# Reshaping a minibinder for a Shewanella DUF1318 protein

The starting design is a 76-residue minibinder with two helices, resting against a largely helical surface of a DUF1318 domain-containing protein from Shewanella.

Starting design: SEEDEEIEEEIARYVASKWYDLQEEIEREGERVLRESDDPEEGRREAAEIAQRKAAEFHDRWPGVVEEERRRRRRR

Target: MKSRFALATAVCLTSLLWCATAWAMTLQQAKTARLVGEQANGYLGVVIPSPETQQLVLTVNAERKHYYQIIAERNKISLDKIATLAAQKAIEAAEPGHMIQTPQGKWLKK

Predicted structure:
């Protein structure tokens, strides 16, 4: 059958999924506003809950997990290990004023 | 061997670091496009296209970059 038409339809549906919703903030905007922050486990965490921050965190973490799985499989290392290694970079790279989480689960302003 | 395991962990750390750098670049470029766009829906579409292009380029280059880095570490 015509797979190119199915692909074009999938692209159009993806564009519609990006249409105007209450979810309008970027990751950088959320970090700057201290609504989200980097956890020690390699995933973004919600600092101030809202429909927008919860959706943003779910989306970002799903993408992160997908890439961690690829890296873990290719290097034969556990997913948790890759995520922890990425967390070290993310926390080190966090800008002053952004939220980071301690291993004990406490939120700190960098 | 124990040396091989250490090298593979270093490679994984390298790849994780490069992946993080790519995510920051994608977010920076996407935020710029959204800020400069008069139409938010067009801006989001363009940001998605930039993200897809950069991710595809990373995927295409990644095996070669990783193998070169692995070879370098095994030499010394």
């Amino acid at each position: 059958m015509k797979s190119r038409f199915a692909l074009a339809t999938a692209v159009c549906l993806t564009s519609l999924l990006w249409c105007a919703t209450a979810w309008a903030m970027t990751l950088q905007q959320a970090k700057t506003a201290r609504l989200v922050g980097e956890q020690a486990n390699g995933y973004l965490g919600v600092v101030i809950p809202s429909p927008e921050t919860q959706q943003l965190v779910l989306t970002v973490n799903a993408e992160r997990k997908h890439y961690y799985q690829i890296i873990a499989e290719r290097n034969k290392i556990s997913l948790d290990k890759i995520a922890t290694l990425a967390a070290q970079k993310a926390i080190e790279a966090a800008e002053p004023g952004h939220m980071i989480q301690t291993p004990q689960g406490k939120w700190l302003k960098k | 061997s124990e040396e091989d395991e250490e090298i593979e962990e270093e490679i994984a750390r390298y790849v994780a670091s490069k992946w993080y750098d790519l995510q920051e670049e994608i977010e920076r470029e996407g935020e710029r496009v959204l800020r400069e766009s008069d139409d938010p829906e067009e801006g989001r579409r363009e940001a998605a296209e930039i993200a897809q292009r950069k991710a595809a380029e990373f995927h295409d280059r990644w095996p070669g970059v990783v193998e070169e880095e692995r070879r370098r570490r095994r030499r010394r």

Helix 1 supplies most of the interface. Its Ala12, Val15, Ala16, Trp19 and Tyr20 lie against the target, while Glu9 and Asp21 form salt bridges with target Lys81 and Lys89. All structures and outcomes here are computed predictions, not assay results.

## Trial 1

Problem: What do Trp19Phe in helix 1 and Arg45Leu in helix 2 do to the starting design?

Solution: The predicted effect is negative, so the start remains the current lead. Trp19 rests against target Arg64, Tyr67 and Tyr68, while binder Arg45 has no steady partner. The variant cannot be placed reliably. A smaller ring may cover that patch poorly, but neither swap is isolated.

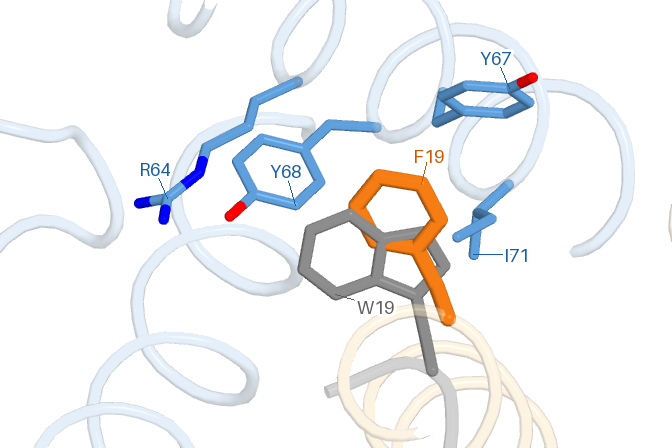
Trp19Phe beside target Arg64, Tyr67 and Tyr68, with the old side chain gray, the new one orange and target residues blue. Here and below, any dashes link polar atoms that lie close in one sampled model; the description keeps to bonds found in a majority of the models.

## Trial 2

Problem: How does Tyr20Val in helix 1 fare?

Solution: This variant is expected to be a stronger binder and becomes the current lead. Tyrosine meets target Lys89, Ala90 and Ala93; valine trades Ala93 for Ala86. A compact nonpolar group probably fits this alanine-rich surface better. Binder Glu27 also gains a salt bridge with target Lys31.

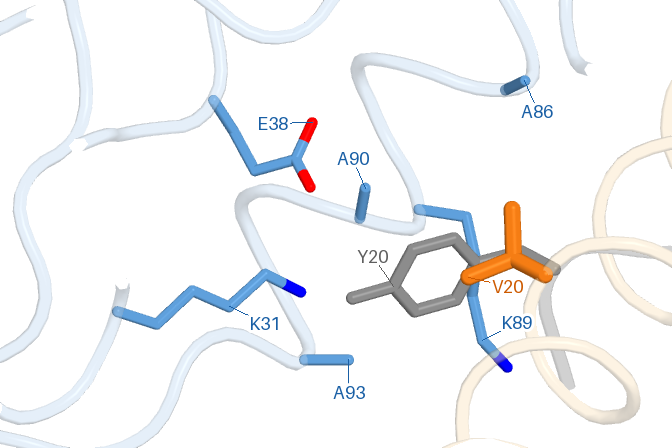
Tyr20Val with target Ala86, Lys89, Ala90 and Ala93.

## Trial 3

Problem: What follows from Arg70Lys in helix 2?

Solution: Its predicted effect is negative. Both side chains are positively charged and only graze target Asn75, so the contacts leave the loss unexplained.

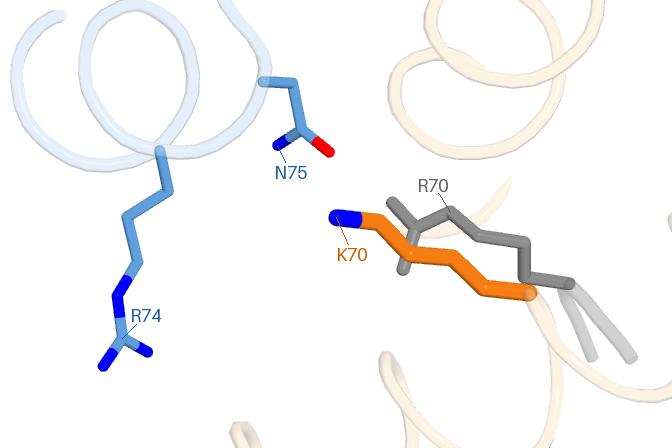
Arg70Lys near target Arg74 and Asn75.

## Trial 4

Problem: What about Glu24Ser in helix 1 together with Arg70Gln?

Solution: A weaker binder is expected. Binder Glu24 and Arg70 merely brush target Ala93 and Asn75, respectively, and the variant's position is uncertain. Such light contacts offer no clear cause.

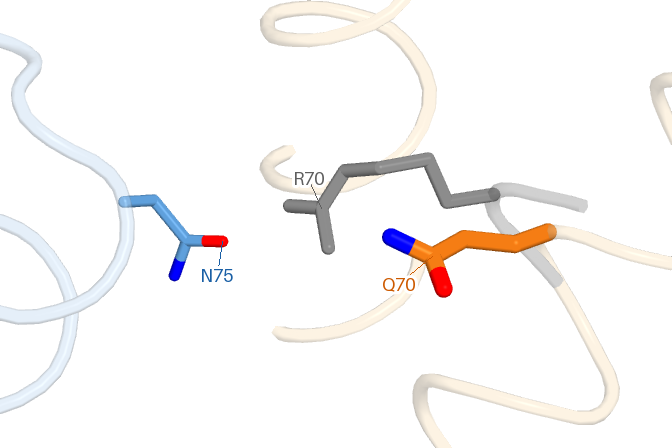
Arg70Gln beside target Asn75.

## Trial 5

Problem: How does the current lead respond to Val20Asp?

Solution: The predicted effect is strongly negative. Valine's fit against target Ala86, Lys89 and Ala90 gives way to an unresolved binding arrangement. Burying a carboxylate against alanines is probably costly, even with a lysine nearby.

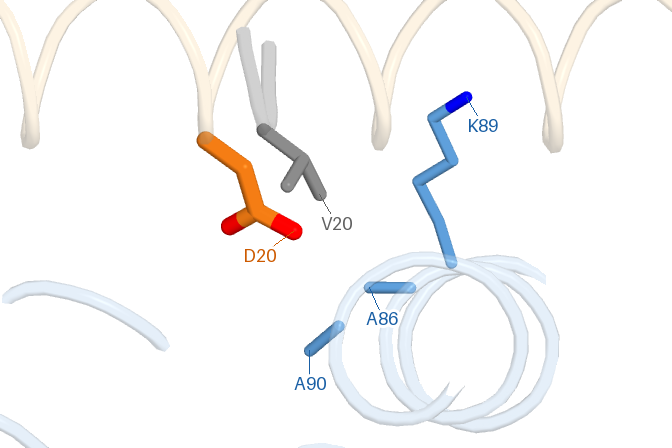
Val20Asp with target Ala86, Lys89 and Ala90.

## Trial 6

Problem: What does Trp62Ala do in helix 2?

Solution: The variant is expected to be a much weaker binder. Trp62 lies against target Ile71 and Arg74, and with alanine no dependable complex emerges. A methyl group likely cannot replace the ring's packing in this design.

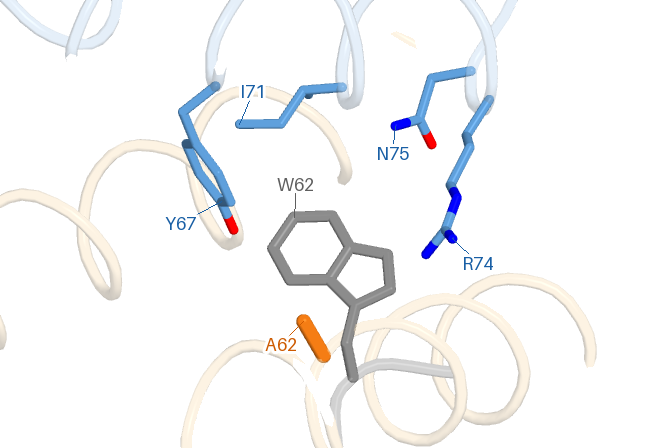
Trp62Ala near target Ile71 and Arg74.

## Trial 7

Problem: What is the effect of Arg44Tyr in helix 2?

Solution: It is predicted to be negative. Arginine touches target Ala22, whereas tyrosine hydrogen-bonds to the backbone of target Trp23. Binder Trp19 and Pro63 gain contacts, but Ala48, His59 and Trp62 lose theirs with target Ser15, Leu7 and Ile71, respectively. Those losses may outweigh the gains.

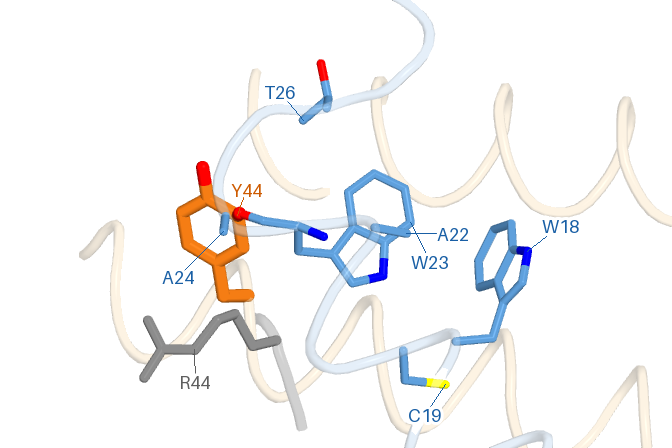
Arg44Tyr beside target Ala22 and Trp23.

## Trial 8

Problem: How do Ala16Lys and Asp21Gln, both in helix 1, work together?

Solution: Much weaker binding is predicted, with no trustworthy placement. Ala16 nestles against target Leu85 and Ala86, where lysine probably lacks room. Neutral glutamine cannot keep Asp21's salt bridge to target Lys89. Either swap could be responsible.

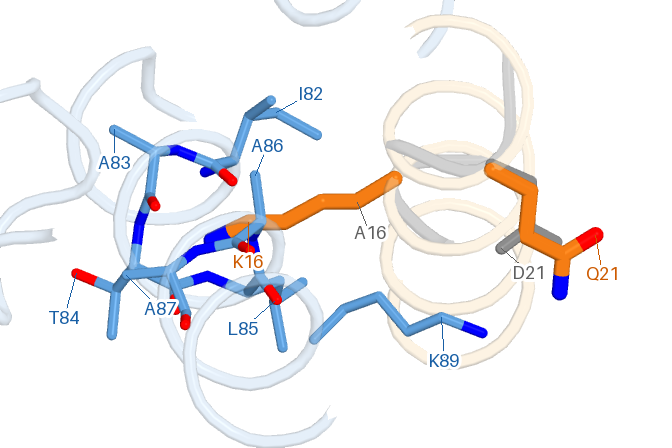
Ala16Lys and Asp21Gln, laid onto the earlier design's pose, with target Leu85, Ala86 and Lys89.

## Trial 9

Problem: What happens with Glu9Arg in helix 1 and Ala56Met in helix 2?

Solution: The pair has a large negative predicted effect, and its docking is unclear. Glu9 pairs with target Lys81, which arginine would likely repel. Ala56 only skims target Val11, though methionine's bulk could also contribute.

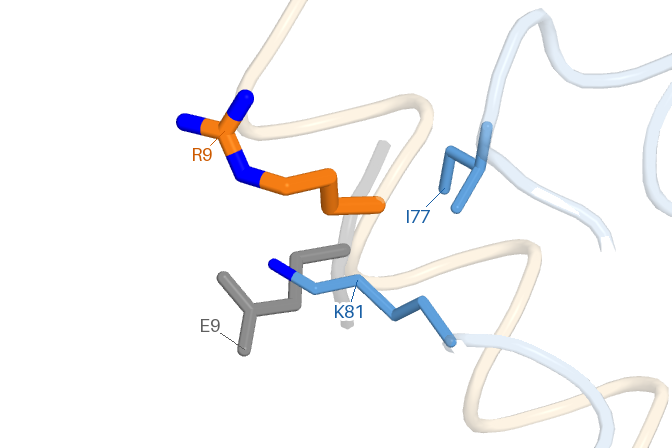
Glu9Arg near target Ile77 and Lys81.

## Trial 10

Problem: How does Trp19Gln compare with the current lead?

Solution: It is expected to be a far weaker binder. Tryptophan covers target Arg64, Tyr67 and Tyr68, while the glutamine variant finds no convincing fit. This lone swap suggests that the patch prefers a broad aromatic face to a flexible polar chain.

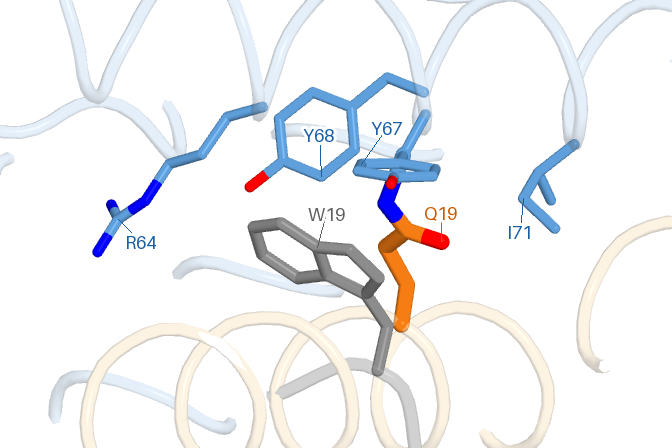
Trp19Gln with target Arg64, Tyr67, Tyr68 and Ile71.

## Trial 11

Problem: What comes of Lys18Asn and Val20Phe in helix 1?

Solution: Their predicted effect is negative. Binder position 18 makes no lasting contact either way. Phenylalanine keeps target Lys89 and Ala90 but loses Ala86, and binder Trp62 leaves target Ile71 and Arg74. This fits a preference for compactness at position 20, although Lys18Asn may also matter.

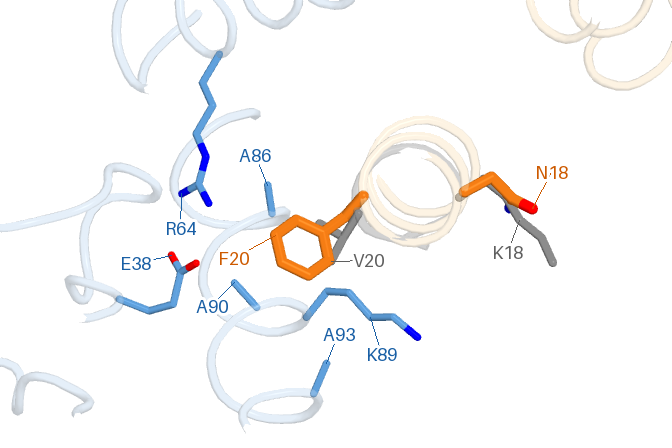
Val20Phe and Lys18Asn with target Ala86, Lys89 and Ala90.

## Trial 12

Problem: Where do Glu9Ala and Trp19Tyr take the design?

Solution: The result is expected to be a weaker binder, and its orientation is unsettled. Alanine removes the salt bridge to target Lys81, while tyrosine offers target Arg64, Tyr67 and Tyr68 a smaller ring. Their contributions cannot be separated.

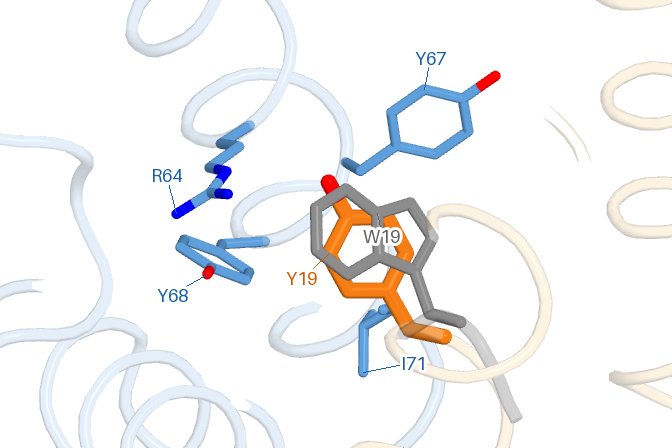
Trp19Tyr beside target Arg64, Tyr67 and Tyr68.

## Trial 13

Problem: How do Glu27Asn in helix 1 and Glu41Ala in helix 2 fare?

Solution: The predicted effect is positive, and both enter the current lead. Glu27 touches target Leu27 and pairs with Lys31; asparagine only grazes target Trp18 and Leu27. Binder position 41 has no regular partner before or after.

Binder Trp19 gains target Ile71 and Ala86, and His59 gains target Ile70, while Trp62 loses target Ile71 and Arg74. The contacts at the swapped positions do not explain the improvement.

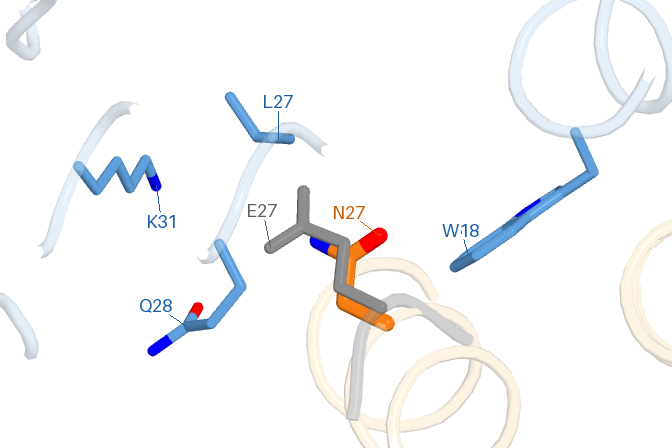
Glu27Asn near target Trp18, Leu27 and Lys31.

## Trial 14

Problem: What results from Val15Leu in helix 1 and His59Leu in helix 2?

Solution: A much stronger binder is expected, and both swaps carry forward. Val15 scarcely reaches target Ile71, but leucine settles against Ile71, Asn75 and Ile82. Binder Leu59 trades target Leu7 for Ile71, keeping Tyr67, Ile70 and a backbone hydrogen bond to Arg74.

Together, the leucines probably fill nonpolar space around target Ile71, though neither earns separate credit. Helix 2 also gains contacts with target Trp18 and Cys19, while binder Trp19 loses target Arg64, Tyr68 and Ala86.

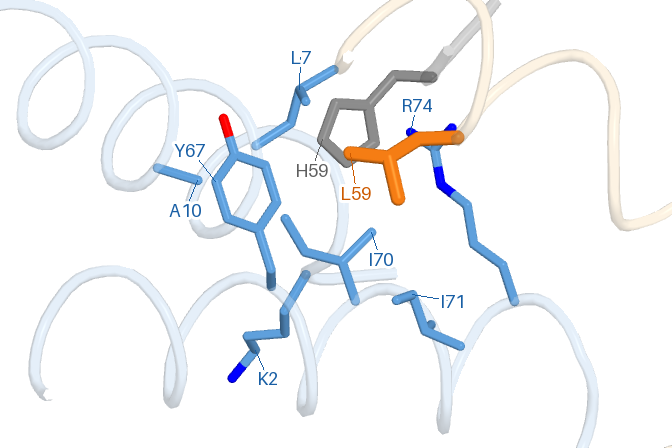
His59Leu with target Tyr67, Ile70, Ile71 and Arg74.

## Trial 15

Problem: What does Ser17Ile change in helix 1?

Solution: The predicted effect is sharply negative. Serine hydrogen-bonds to target Lys89, and the variant has no well-defined placement. Replacing a small hydroxyl-bearing side chain with branched hydrocarbon rules out that bond and may cause crowding.

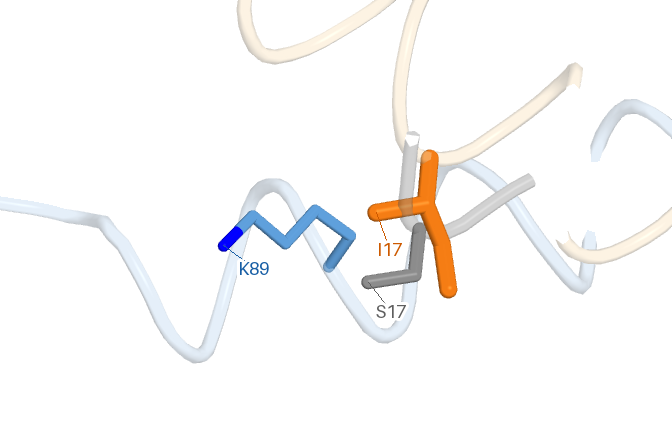
Ser17Ile beside target Lys89.

## Trial 16

Problem: How does Ala12Gln in helix 1 perform?

Solution: Binding is predicted to be much weaker. Alanine tucks against target Ile77 and Lys81, whereas the glutamine variant cannot be positioned with confidence. The space is probably too tight for a longer side chain.

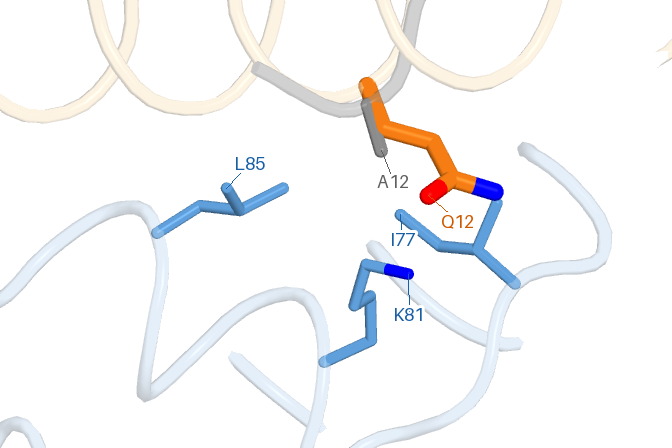
Ala12Gln near target Ile77, Lys81 and Leu85.

## Trial 17

Problem: What about Ala12Ile combined with Trp19Tyr?

Solution: This too is expected to be a far weaker binder. Isoleucine adds target Ile82 and Leu85, tyrosine adds target Tyr68, and binder Gln52 gains target Ser15. However, helix 2 loses contacts with target Trp18 and Cys19. Bulk at position 12 may displace the binder, consistent with Ala12Gln, but Trp19Tyr could share the blame.

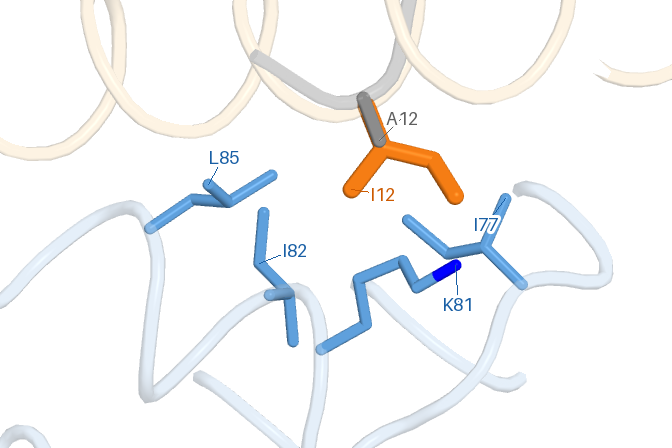
Ala12Ile with target Ile77, Lys81, Ile82 and Leu85.

## Trial 18

Problem: What happens when Asn27Glu restores the original residue?

Solution: The predicted effect is positive, and the swap is kept. A hydrogen bond to target Gln28 gives way to a salt bridge with target Lys31, plausibly a better pairing. Binder Ser17 gains packing against target Lys89, while Arg45 loses target Cys19. Glu41Ala may therefore explain trial 13's gain, though the surrounding design has since changed.

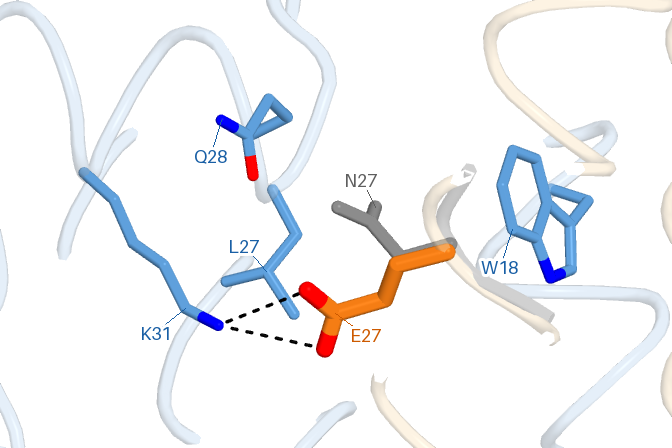
Asn27Glu beside target Gln28 and Lys31.

## What this target wants from a binder

The best design comes from trial 18. It carries Val15Leu, Tyr20Val, Glu41Ala and His59Leu, and is expected to be a much stronger binder than the start.

Final design: SEEDEEIEEEIARYLASKWVDLQEEIEREGERVLRESDDPAEGRREAAEIAQRKAAEFLDRWPGVVEEERRRRRRR

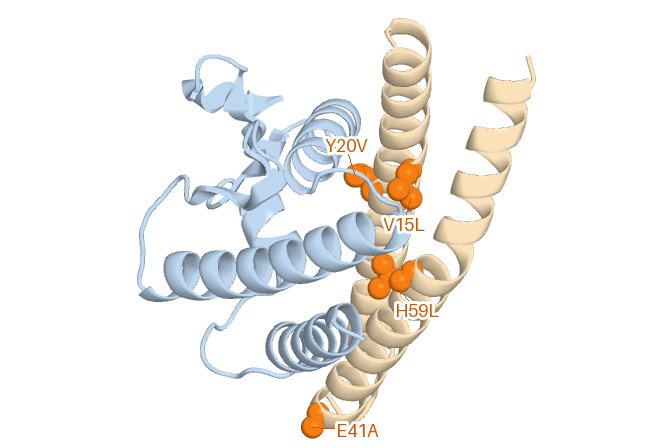
The final complex, with the target pale blue, the binder pale orange and side chains that differ from the start as orange spheres.

The predictions favor a nonpolar core, with binder Leu15, Trp19 and Leu59 gathered around target Ile71. Tryptophan is preferred at position 19, although the smaller rings appear only in paired swaps. Along helix 1, small residues seem to suit positions 12 and 16, and compact Val20 suits target Ala86 and Ala90. On helix 2, Arg44, Ala47 and Ala48 meet target Trp18.

Around this core, the favored design pairs binder Glu9, Asp21 and Glu27 with target Lys81, Lys89 and Lys31, respectively, and Ser17 hydrogen-bonds to target Lys89.

The predictions argue against bulk at binder positions 12, 16 and 17, a negative charge or aromatic ring at 20, and giving up the acidic partners of those lysines, though some of this evidence comes from paired swaps. They also favor keeping binder Arg44, Trp62 and Arg70 over the replacements tried.